The target is a bacterial carbon-nitrogen hydrolase family protein.

Target sequence: MRIGHYQCACRPGEFEANLAKVVEALELAEANRVAIVSLPECFLTGYQDQESEARRHAFAVDSPQMEAVREQTRRFPATLIVGFNERRGADLYNTAAVIERGQLLGTYSKSCAYLPFHRQGRDFPVFEREGLRFGIVICADGGYIEPTRILALKGAQVIFSPHYNYISKEYLLTHFQHVRSDHIARATENGVYFLRGNNVTFGRDAGMSYDGVGYGDSYLLDPFGEMVVRSRRHQEDFLFADLDLGLIEKAGGLRRTLFSAREFGRQLLEAAEQAGPPISPS

Starting binder sequence: MTEEAREIIESLREMAETLEEVIDEYKENGVVAENVSSRDIVLMEELLEDIEDLIDAFENYAENGDKDKIKYNHLVDIFYHHKEVFGQFMAKL

Predicted starting complex, target first:
């Protein structure tokens, strides 16, 4: 089975232009026989760090915007993973929708929400395509052990990780290293494929309050942490690779532990109770 | 391709060659200079990779006849940042 990511720029707040790029991703997926394709984090709405802007462009999963997405994607065979600012009543979520032939199969909402006005997602669904089990973690989720571990314990073999990395130039070099180190650990410690799918920007992104760089550098890591394929930085790119199902089976040995996941989970909970509540702004 | 773009690509290639030489010396000898740490080498490797991708980005726009000034000016901005960072590393040698 072949999986992929469209590393491309969105136009924050311009839903119709962004949906046209989603259709382009599905055309590229069909041309390259890609079965599952992702777009960058919050692609349909853009990523906005100001609450008023995020709310202006947000839409519900049962909205005319989502209906348009379903209608325009119905003809394509690939499973689509696409992000948006999701409105649920008064609340906002950083959400990825999983759509196949115009059917909404489900959603995942970012559990490690970076922006203070995003609600924390609390579900960790595993999706299936032709016997392949996959999950989603969004951007900062991949910097934490727990979201990827939960999905792996639920049977995920592949993790899709849509990103919006928009980084001030002075931190670029250290950021490159940090995210790669995090994702290698997520892949090797769980014996899963990990597809980091980033964005690119050209000049200051209209959705953001500061000047940064969406630099690309999307990649697929195998269950042993080896980089299978990498996109170029600073340009749009369509990244894809074939999965080695035999490699997933071999990686099962790397998941073996002298202790049960239940025992480690109990000890993690005990330690967390001693540390007190998290201090994050949301 | 403009004369500016050619000069930028040449400058990027010269920086990449110098970085390759420094990194290769470190791999052979385990040291390059008193003020150059192993972390500096890791960051130089990241800079080298980004410089190579930046050259590819400039060439791709030139080959396709791309006249998008926003995209071009974005690449130029990154070049001047990398030139400054490169100079900081060279000062440690």
């Amino acid at each position: 089975m072949r999986i992929g990511h469209y590393q491309c720029a969105c136009r924050p707040g311009e839903f119709e232009a962004n949906l046209a790029k989603v259709v382009e991703a599905l055309e590229l997926a069909e041309a390259n026989r890609v079965a599952i394709v992702s777009l960058p984090e919050c692609f349909l709405t853009g990523y906005q760090d100001q609450e008023s802007e995020a709310r202006r462009h947000a839409f519900a999963v049962d909205s005319p915007q989502m209906e348009a997405v379903r209608e325009q994607t119905r003809r394509f065979p690939a499973t689509l993973i696409v992000g948006f600012n999701e409105r649920r009543g008064a609340d906002l979520y950083n959400t990825a929708a999983v759509i196949e032939r115009g059917q909404l199969l489900g959603t995942y909402s970012k559990s490690c929400a970076y922006l203070p006005f995003h609600r924390q997602g609390r579900d960790f669904p595993v999706f299936e395509r032709e016997g392949l089990r996959f999950g989603i973690v969004i951007c900062a989720d991949g910097g934490y052990i727990e979201p990827t571990r939960i999905l792996a314990l639920k049977g995920a073999q592949v993790i899709f990780s849509p990103h919006y990395n928009y980084i001030s130039k002075e931190y670029l070099l250290t950021h490159f290293q940090h995210v790669r180190s995090d994702h290698i650990a997520r892949a090797t410690e769980n014996g899963v494929y990990f597809l980091r799918g980033n964005n690119v920007t050209f000049g200051r992104d209209a959705g953001m309050s500061y000047d940064g760089v969406g630099y690309g550098d999307s990649y697929l890591l195998d269950p042993f942490g080896e980089m299978v394929v990498r996109s170029r930085r600073h340009q749009e790119d369509f990244l894809f690779a074939d999965l080695d199902l035999g490699l997933i089976e071999k990686a099962g040995g790397l998941r073996r532990t002298l202790f049960s996941a239940r025992e480690f989970g109990r000890q993690l909970l005990e330690a967390a109770e001693q540390a007190g509540p998290p201090i994050s702004p949301s | 391709m403009t004369e500016e773009a050619r000069e930028i690509i040449e400058s990027l290639r010269e920086m990449a060659e110098t970085l390759e030489e420094v990194i290769d010396e470190y791999k052979e000898n385990g040291v390059v200079a008193e003020n150059v740490s192993s972390r500096d080498i890791v960051l130089m490797e990241e800079l080298l990779e980004d410089i190579e991708d930046l050259i590819d980005a400039f060439e791709n726009y030139a080959e396709n006849g791309d006249k998008d000034k926003i995209k071009y000016n974005h690449l130029v901005d990154i070049f001047y940042h990398h030139k400054e960072v490169f100079g900081q590393f060279m000062a440690k040698l």

All structures and binding effects described here were computed, not measured.

The first variant made two swaps in the binder's third helix, L75Y and I78M. Leu75 had only grazed the target's His234, while Ile78 packed against it. The variant was a keeper, predicted to bind better, and became the best design so far. Tyr75 packed on target Phe202 and His234 and hydrogen-bonded to the His234 backbone, while Met78 lay against target Val213. Tyrosine's reach and hydroxyl may have helped, though the swaps were not tested separately.

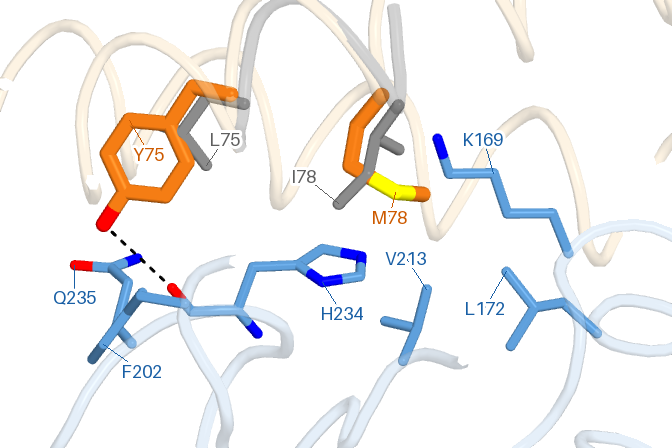
I78M and L75Y near target Phe202, Val213 and His234, with old side chains gray, new ones orange and target residues blue. Only one of the repeated predictions is pictured each time, with dashes for its possible hydrogen bonds; the discussion ignores those that don't recur across predictions.

Onto that design went R39Y and E46F, in the second helix, and H74Y. Arg39 had brushed target Thr174 and Gln177; Glu46 touched Leu173, Phe176 and Gln177 and salt-bridged Arg233; His74 lay on Phe202, Gly203 and Val213. As a result of these swaps, predicted affinity was gained, and all five changes were carried forward as the best design so far. Tyr39 hydrogen-bonded to target Gln177, Phe46 packed on Phe176, Gln177 and Arg180, and Tyr74 added packing and a hydrogen bond with His234. Broader aromatic contact plausibly outweighed the lost Glu46 salt bridge.

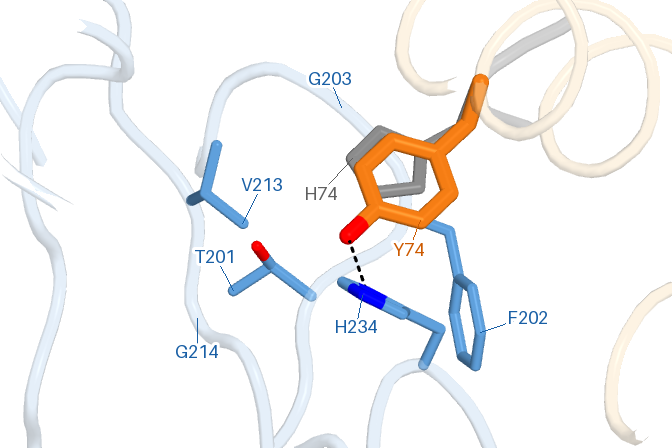
H74Y beside target Phe202, Gly203, Val213 and His234.

Y39W, E49I and D50Y came next. Tyr39 had bonded to target Gln177, Glu49 formed salt bridges with Arg180 and Arg233, and Asp50 touched Phe176 and bonded to His234. Bearing these swaps, the binder was predicted to bind far less strongly. Tyr50 reached many target residues, including Leu172 and Tyr215, but Trp39 lost its hydrogen bond and Ile49 merely packed on Arg233. Extra packing apparently could not replace the polar pairings.

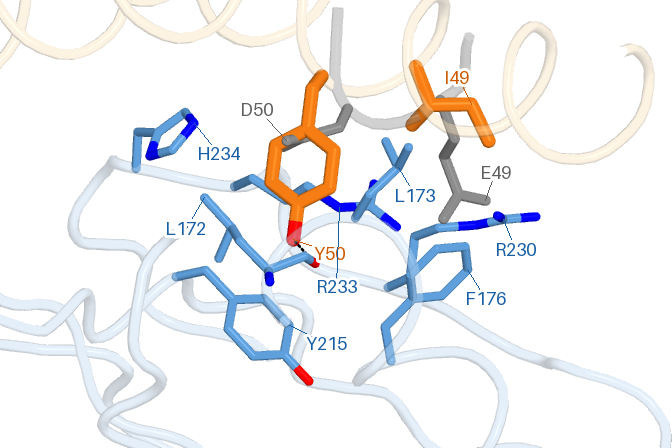
D50Y and E49I near target Leu172, Phe176, Tyr215, Arg233 and His234.

Another variant combined Y39M with two reversions, F46E and Y74H, replacing the rings that met target Gln177, Phe176 and His234, respectively. Under these swaps, modelled affinity moved downward. Met39 found no stable partner, Glu46 regained its salt bridge to target Arg233, and His74 fell short of His234. This supported the value of the three aromatic residues as a group.

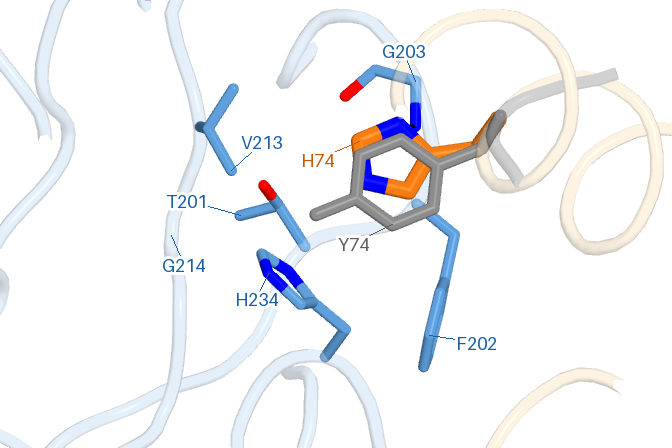
Y74H beside target Phe202, Gly203, Val213 and His234.

D53I, L54Q and F89Y changed an aspartate paired with target Arg230 and Arg233, a leucine resting on His234 and a phenylalanine resting on Leu173. There was reason to expect much weaker binding. Ile53 only packed on target Arg233, and neither Gln54 nor Tyr89 held a contact. Removing charge beside arginines while adding polarity at nonpolar contacts probably suited neither surface.

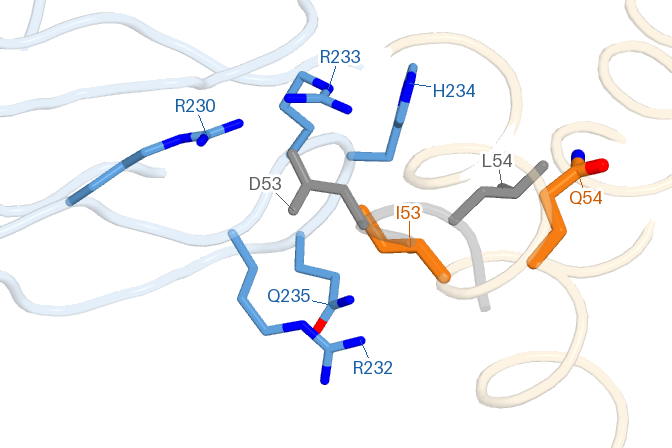
D53I and L54Q near target Arg230, Arg233 and His234.

L43N, L47F and D53A altered two leucines on target Leu173, with Leu43 also touching Thr174, and the arginine-paired Asp53. This variant was one to drop, predicted to bind worse. Phe47 still packed on target Leu173, but Asn43 hardly reached it, and Ala53 could form no salt bridges. Either loss could have contributed.

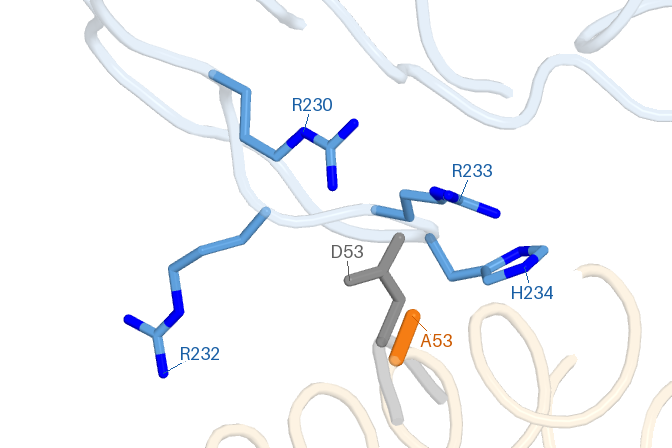
D53A near target Arg230, Arg232 and Arg233.

L54Q was then paired with A57Y. Both original residues packed on target His234, and Ala57 also met Gln235. As a result of the pair, much predicted affinity was lost. Gln54 had no lasting contact, Tyr57 only skimmed target Gln235, and the binder's Asp53 lost its bridge to Arg233. This snug spot may prefer compact, nonpolar side chains.

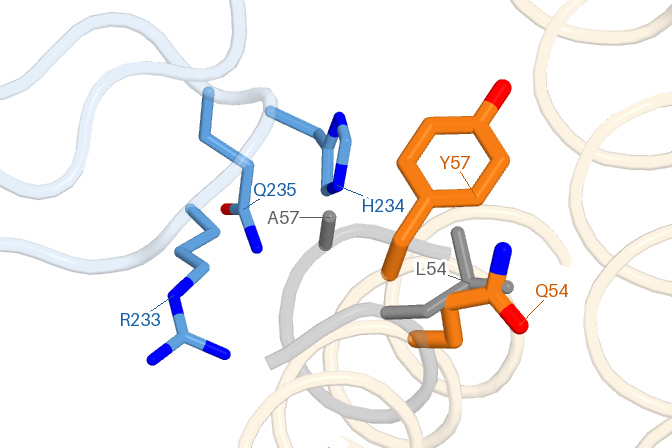
A57Y and L54Q near target His234 and Gln235.

L43R, L54H and M78D replaced the leucines on target Leu173 and His234 and a methionine that by now only lightly touched Lys169, Leu172, Val213 and His234. Bearing these swaps, the binder was expected to bind far less strongly. It could not be placed reliably on the target, so no new contacts could be read. Putting charged or polar groups at three nonpolar positions was a possible cause.

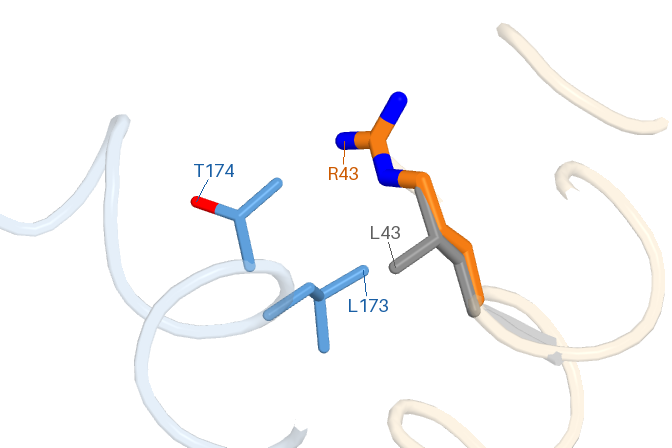
L43R near target Leu173 and Thr174, with the variant laid onto the earlier design's pose.

D50N and I70M changed the aspartate touching target Phe176 and His234 and an isoleucine at the fringe of Phe202. Under these swaps, predicted affinity hardly moved, and the best design so far was retained. Asn50 kept both the packing and the hydrogen bond, while Met70 stayed peripheral. Binder position 50 seemed to depend on shape and hydrogen bonding more than on charge.

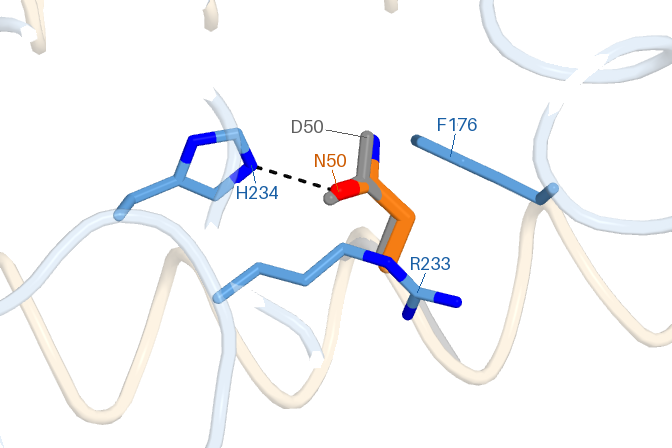
D50N near target Phe176, Arg233 and His234.

L43V, L47I and E49A altered both leucines on target Leu173 and the glutamate bridging Arg180 and Arg233. There was reason to expect far weaker binding. Val43 scarcely met target Leu173, Ile47 lost steady contact, and Ala49 offered only a backbone hydrogen bond to Arg233. Side chains that branch near the backbone may fit this patch poorly, though the missing charge could also explain the result.

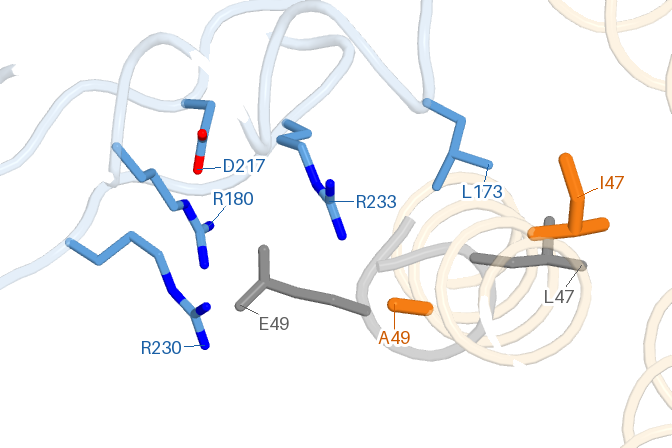
E49A and L47I near target Leu173, Arg180 and Arg233.

L43F and Y74R changed the leucine on target Leu173 and Thr174 and the tyrosine spanning Phe202, Gly203, Val213 and His234. The variant was a drop, predicted to bind much worse. The binder adopted a different pose, in which neither new residue held the target. One or both original side chains may have helped set its orientation.

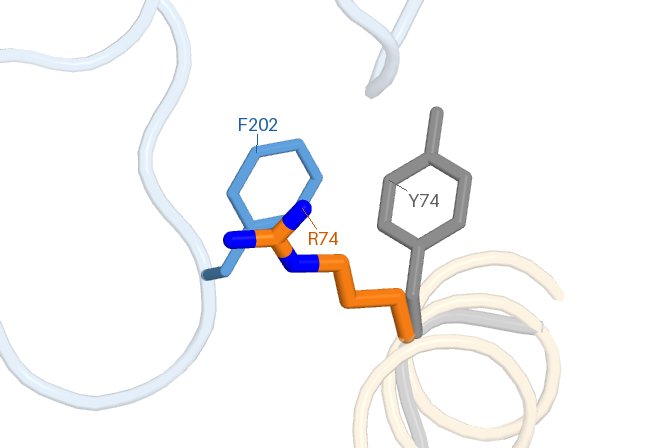
Y74R near target Phe202, with the old binder laid onto the new pose.

L43A, L47A and K71G trimmed the two leucines on target Leu173 and a lysine lying against Phe202. As a result, a large amount of computed affinity was lost. All three smaller residues barely reached their former partners. Lost packing was the likely cost, and glycine may also have loosened the binder's third helix.

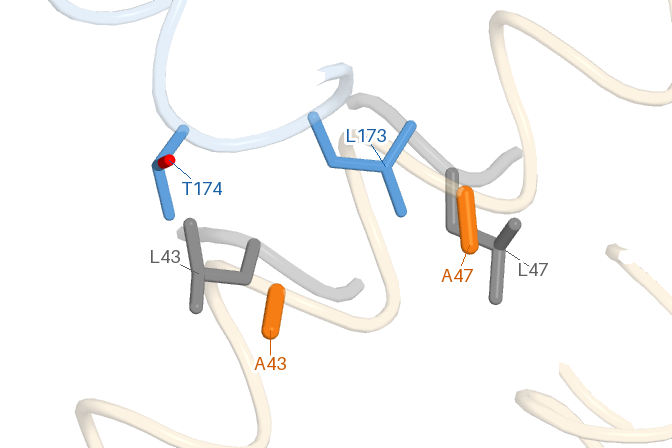
L43A and L47A near target Leu173 and Thr174.

F46M, D53Y and V85L replaced the ring on target Phe176, Gln177 and Arg180, the aspartate bridging Arg230 and Arg233, and a valine just touching Leu173. Bearing these swaps, the binder was predicted to bind less strongly. Met46 and Leu85 both packed on target Leu173, but Met46 missed Arg180, and Tyr53 lay on Arg232 and Arg233 without salt bridges. The added nonpolar contact seemingly did not cover those losses.

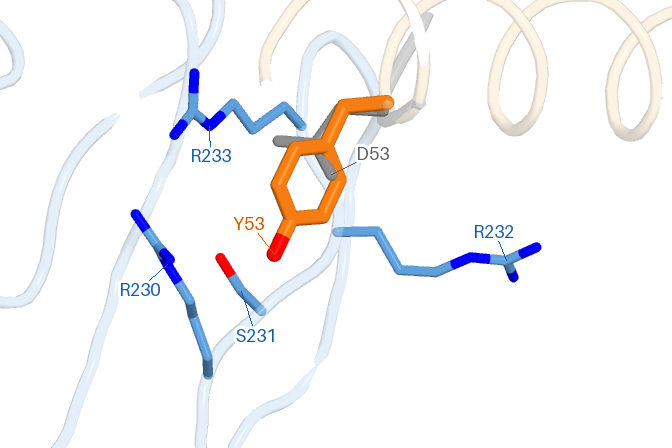
D53Y near target Arg230, Arg232 and Arg233.

F46M was also tried with D53E, changing the same ring on target Phe176 and the same partner of Arg230 and Arg233. Under this pair, predicted affinity moved downward. Glu53 kept the bridge to target Arg230 but not to Arg233, and Met46 touched only Leu173 and Phe176. Aspartate's shorter length may matter, but the loss of the ring could equally have been responsible.

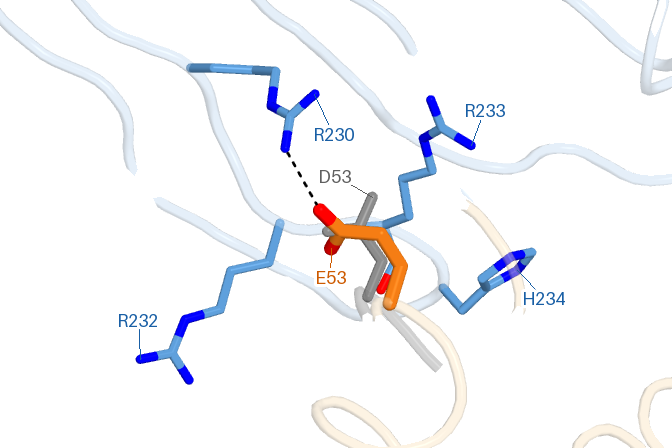
D53E near target Arg230, Arg232 and Arg233.

L43Y, E49A and N60H altered the leucine on target Leu173 and Thr174, the glutamate bridging Arg180 and Arg233, and an asparagine bonded to Gln235. There was reason to expect binding to be much weaker. Tyr43 kept only target Thr174, while Ala49 and His60 made just glancing contacts. Each swap gave up an interaction, so the cost may have been shared.

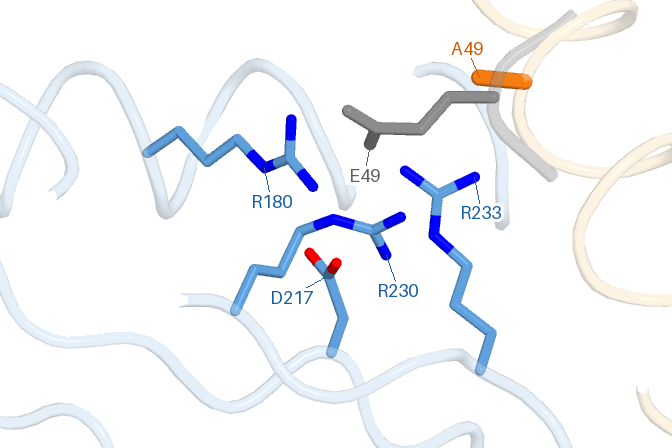
E49A near target Arg180, Asp217, Arg230 and Arg233.

E49W, D56H and Y75H replaced the partner of target Arg180 and Arg233, an aspartate engaging Arg232 and Gln235, and the tyrosine bonded to the His234 backbone. This variant was another to drop, with far worse predicted binding. The pose changed, putting Trp49 on target Phe176 and Gln177, His56 on Glu226 and His75 by Val228. Losing two acidic residues may have released the binder from the arginine cluster.

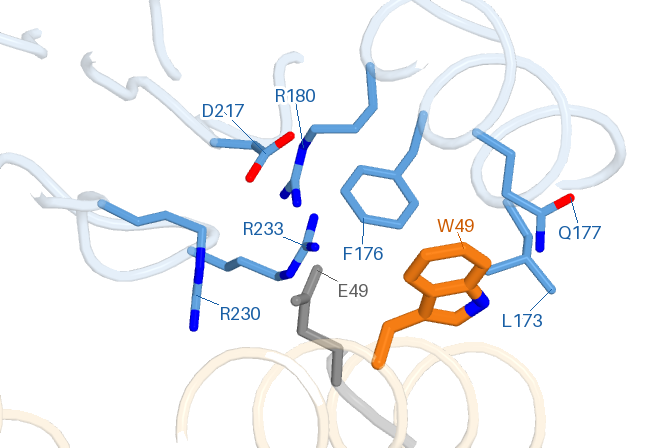
E49W near target Phe176, Gln177, Arg180 and Arg233.

F46K, E49R and D53N changed the ring on target Phe176 and two acids that together paired with Arg180, Arg230 and Arg233. As a result of these swaps, predicted affinity fell sharply. Lys46 hydrogen-bonded to target Gln177, but Arg49 sat close to Arg230 and Arg233, and Asn53 formed no salt bridges. Repulsion between positive charges probably contributed.

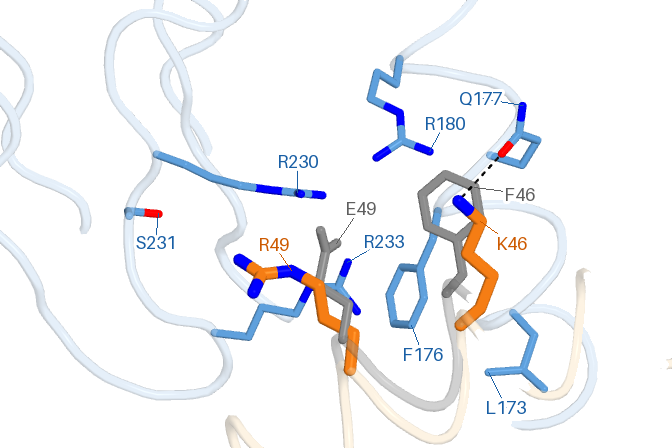
F46K and E49R near target Gln177, Arg180, Arg230 and Arg233.

The best design overall was therefore the second variant, carrying R39Y, E46F, H74Y, L75Y and I78M. It was predicted to bind far better than the starting binder, with a confidently modelled interface.

Final binder sequence: MTEEAREIIESLREMAETLEEVIDEYKENGVVAENVSSYDIVLMEFLLEDIEDLIDAFENYAENGDKDKIKYNYYVDMFYHHKEVFGQFMAKL

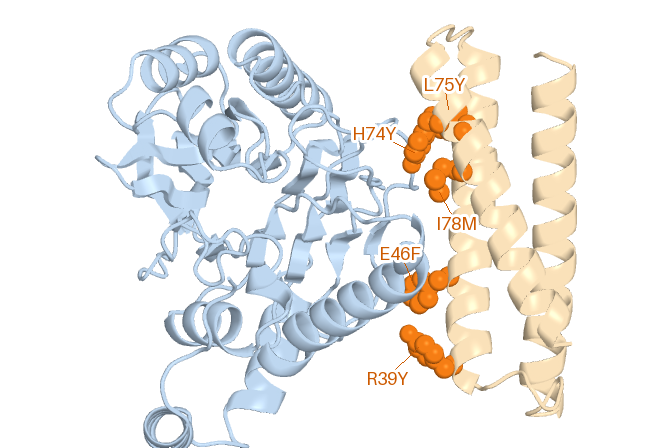
The whole final complex, with the target pale blue, the binder pale orange and side chains that differ from the start as orange spheres.

For this target, the predictions favored acidic binder residues facing its arginines: Glu49 for Arg180 and Arg233, Asp53 for Arg230 and Arg233, and Asp56 for Arg232. They favored leucines at binder positions 43 and 47 against target Leu173, and Leu54 and a small Ala57 against His234. Aromatic residues completed the interface, with Phe46 on target Phe176, Tyr39 bonding to Gln177, Tyr74 spanning Phe202 to His234, and Tyr75 bonding to the His234 backbone. Binder position 50 accepted aspartate or asparagine as a hydrogen-bond partner for His234.

The predictions argued against removing or reversing the negative charges at 49, 53 and 56, against shrinking the leucines or making them polar, and against bulky rings at 43 or 57. Because every variant combined swaps, these preferences are better supported as a pattern than at any single position.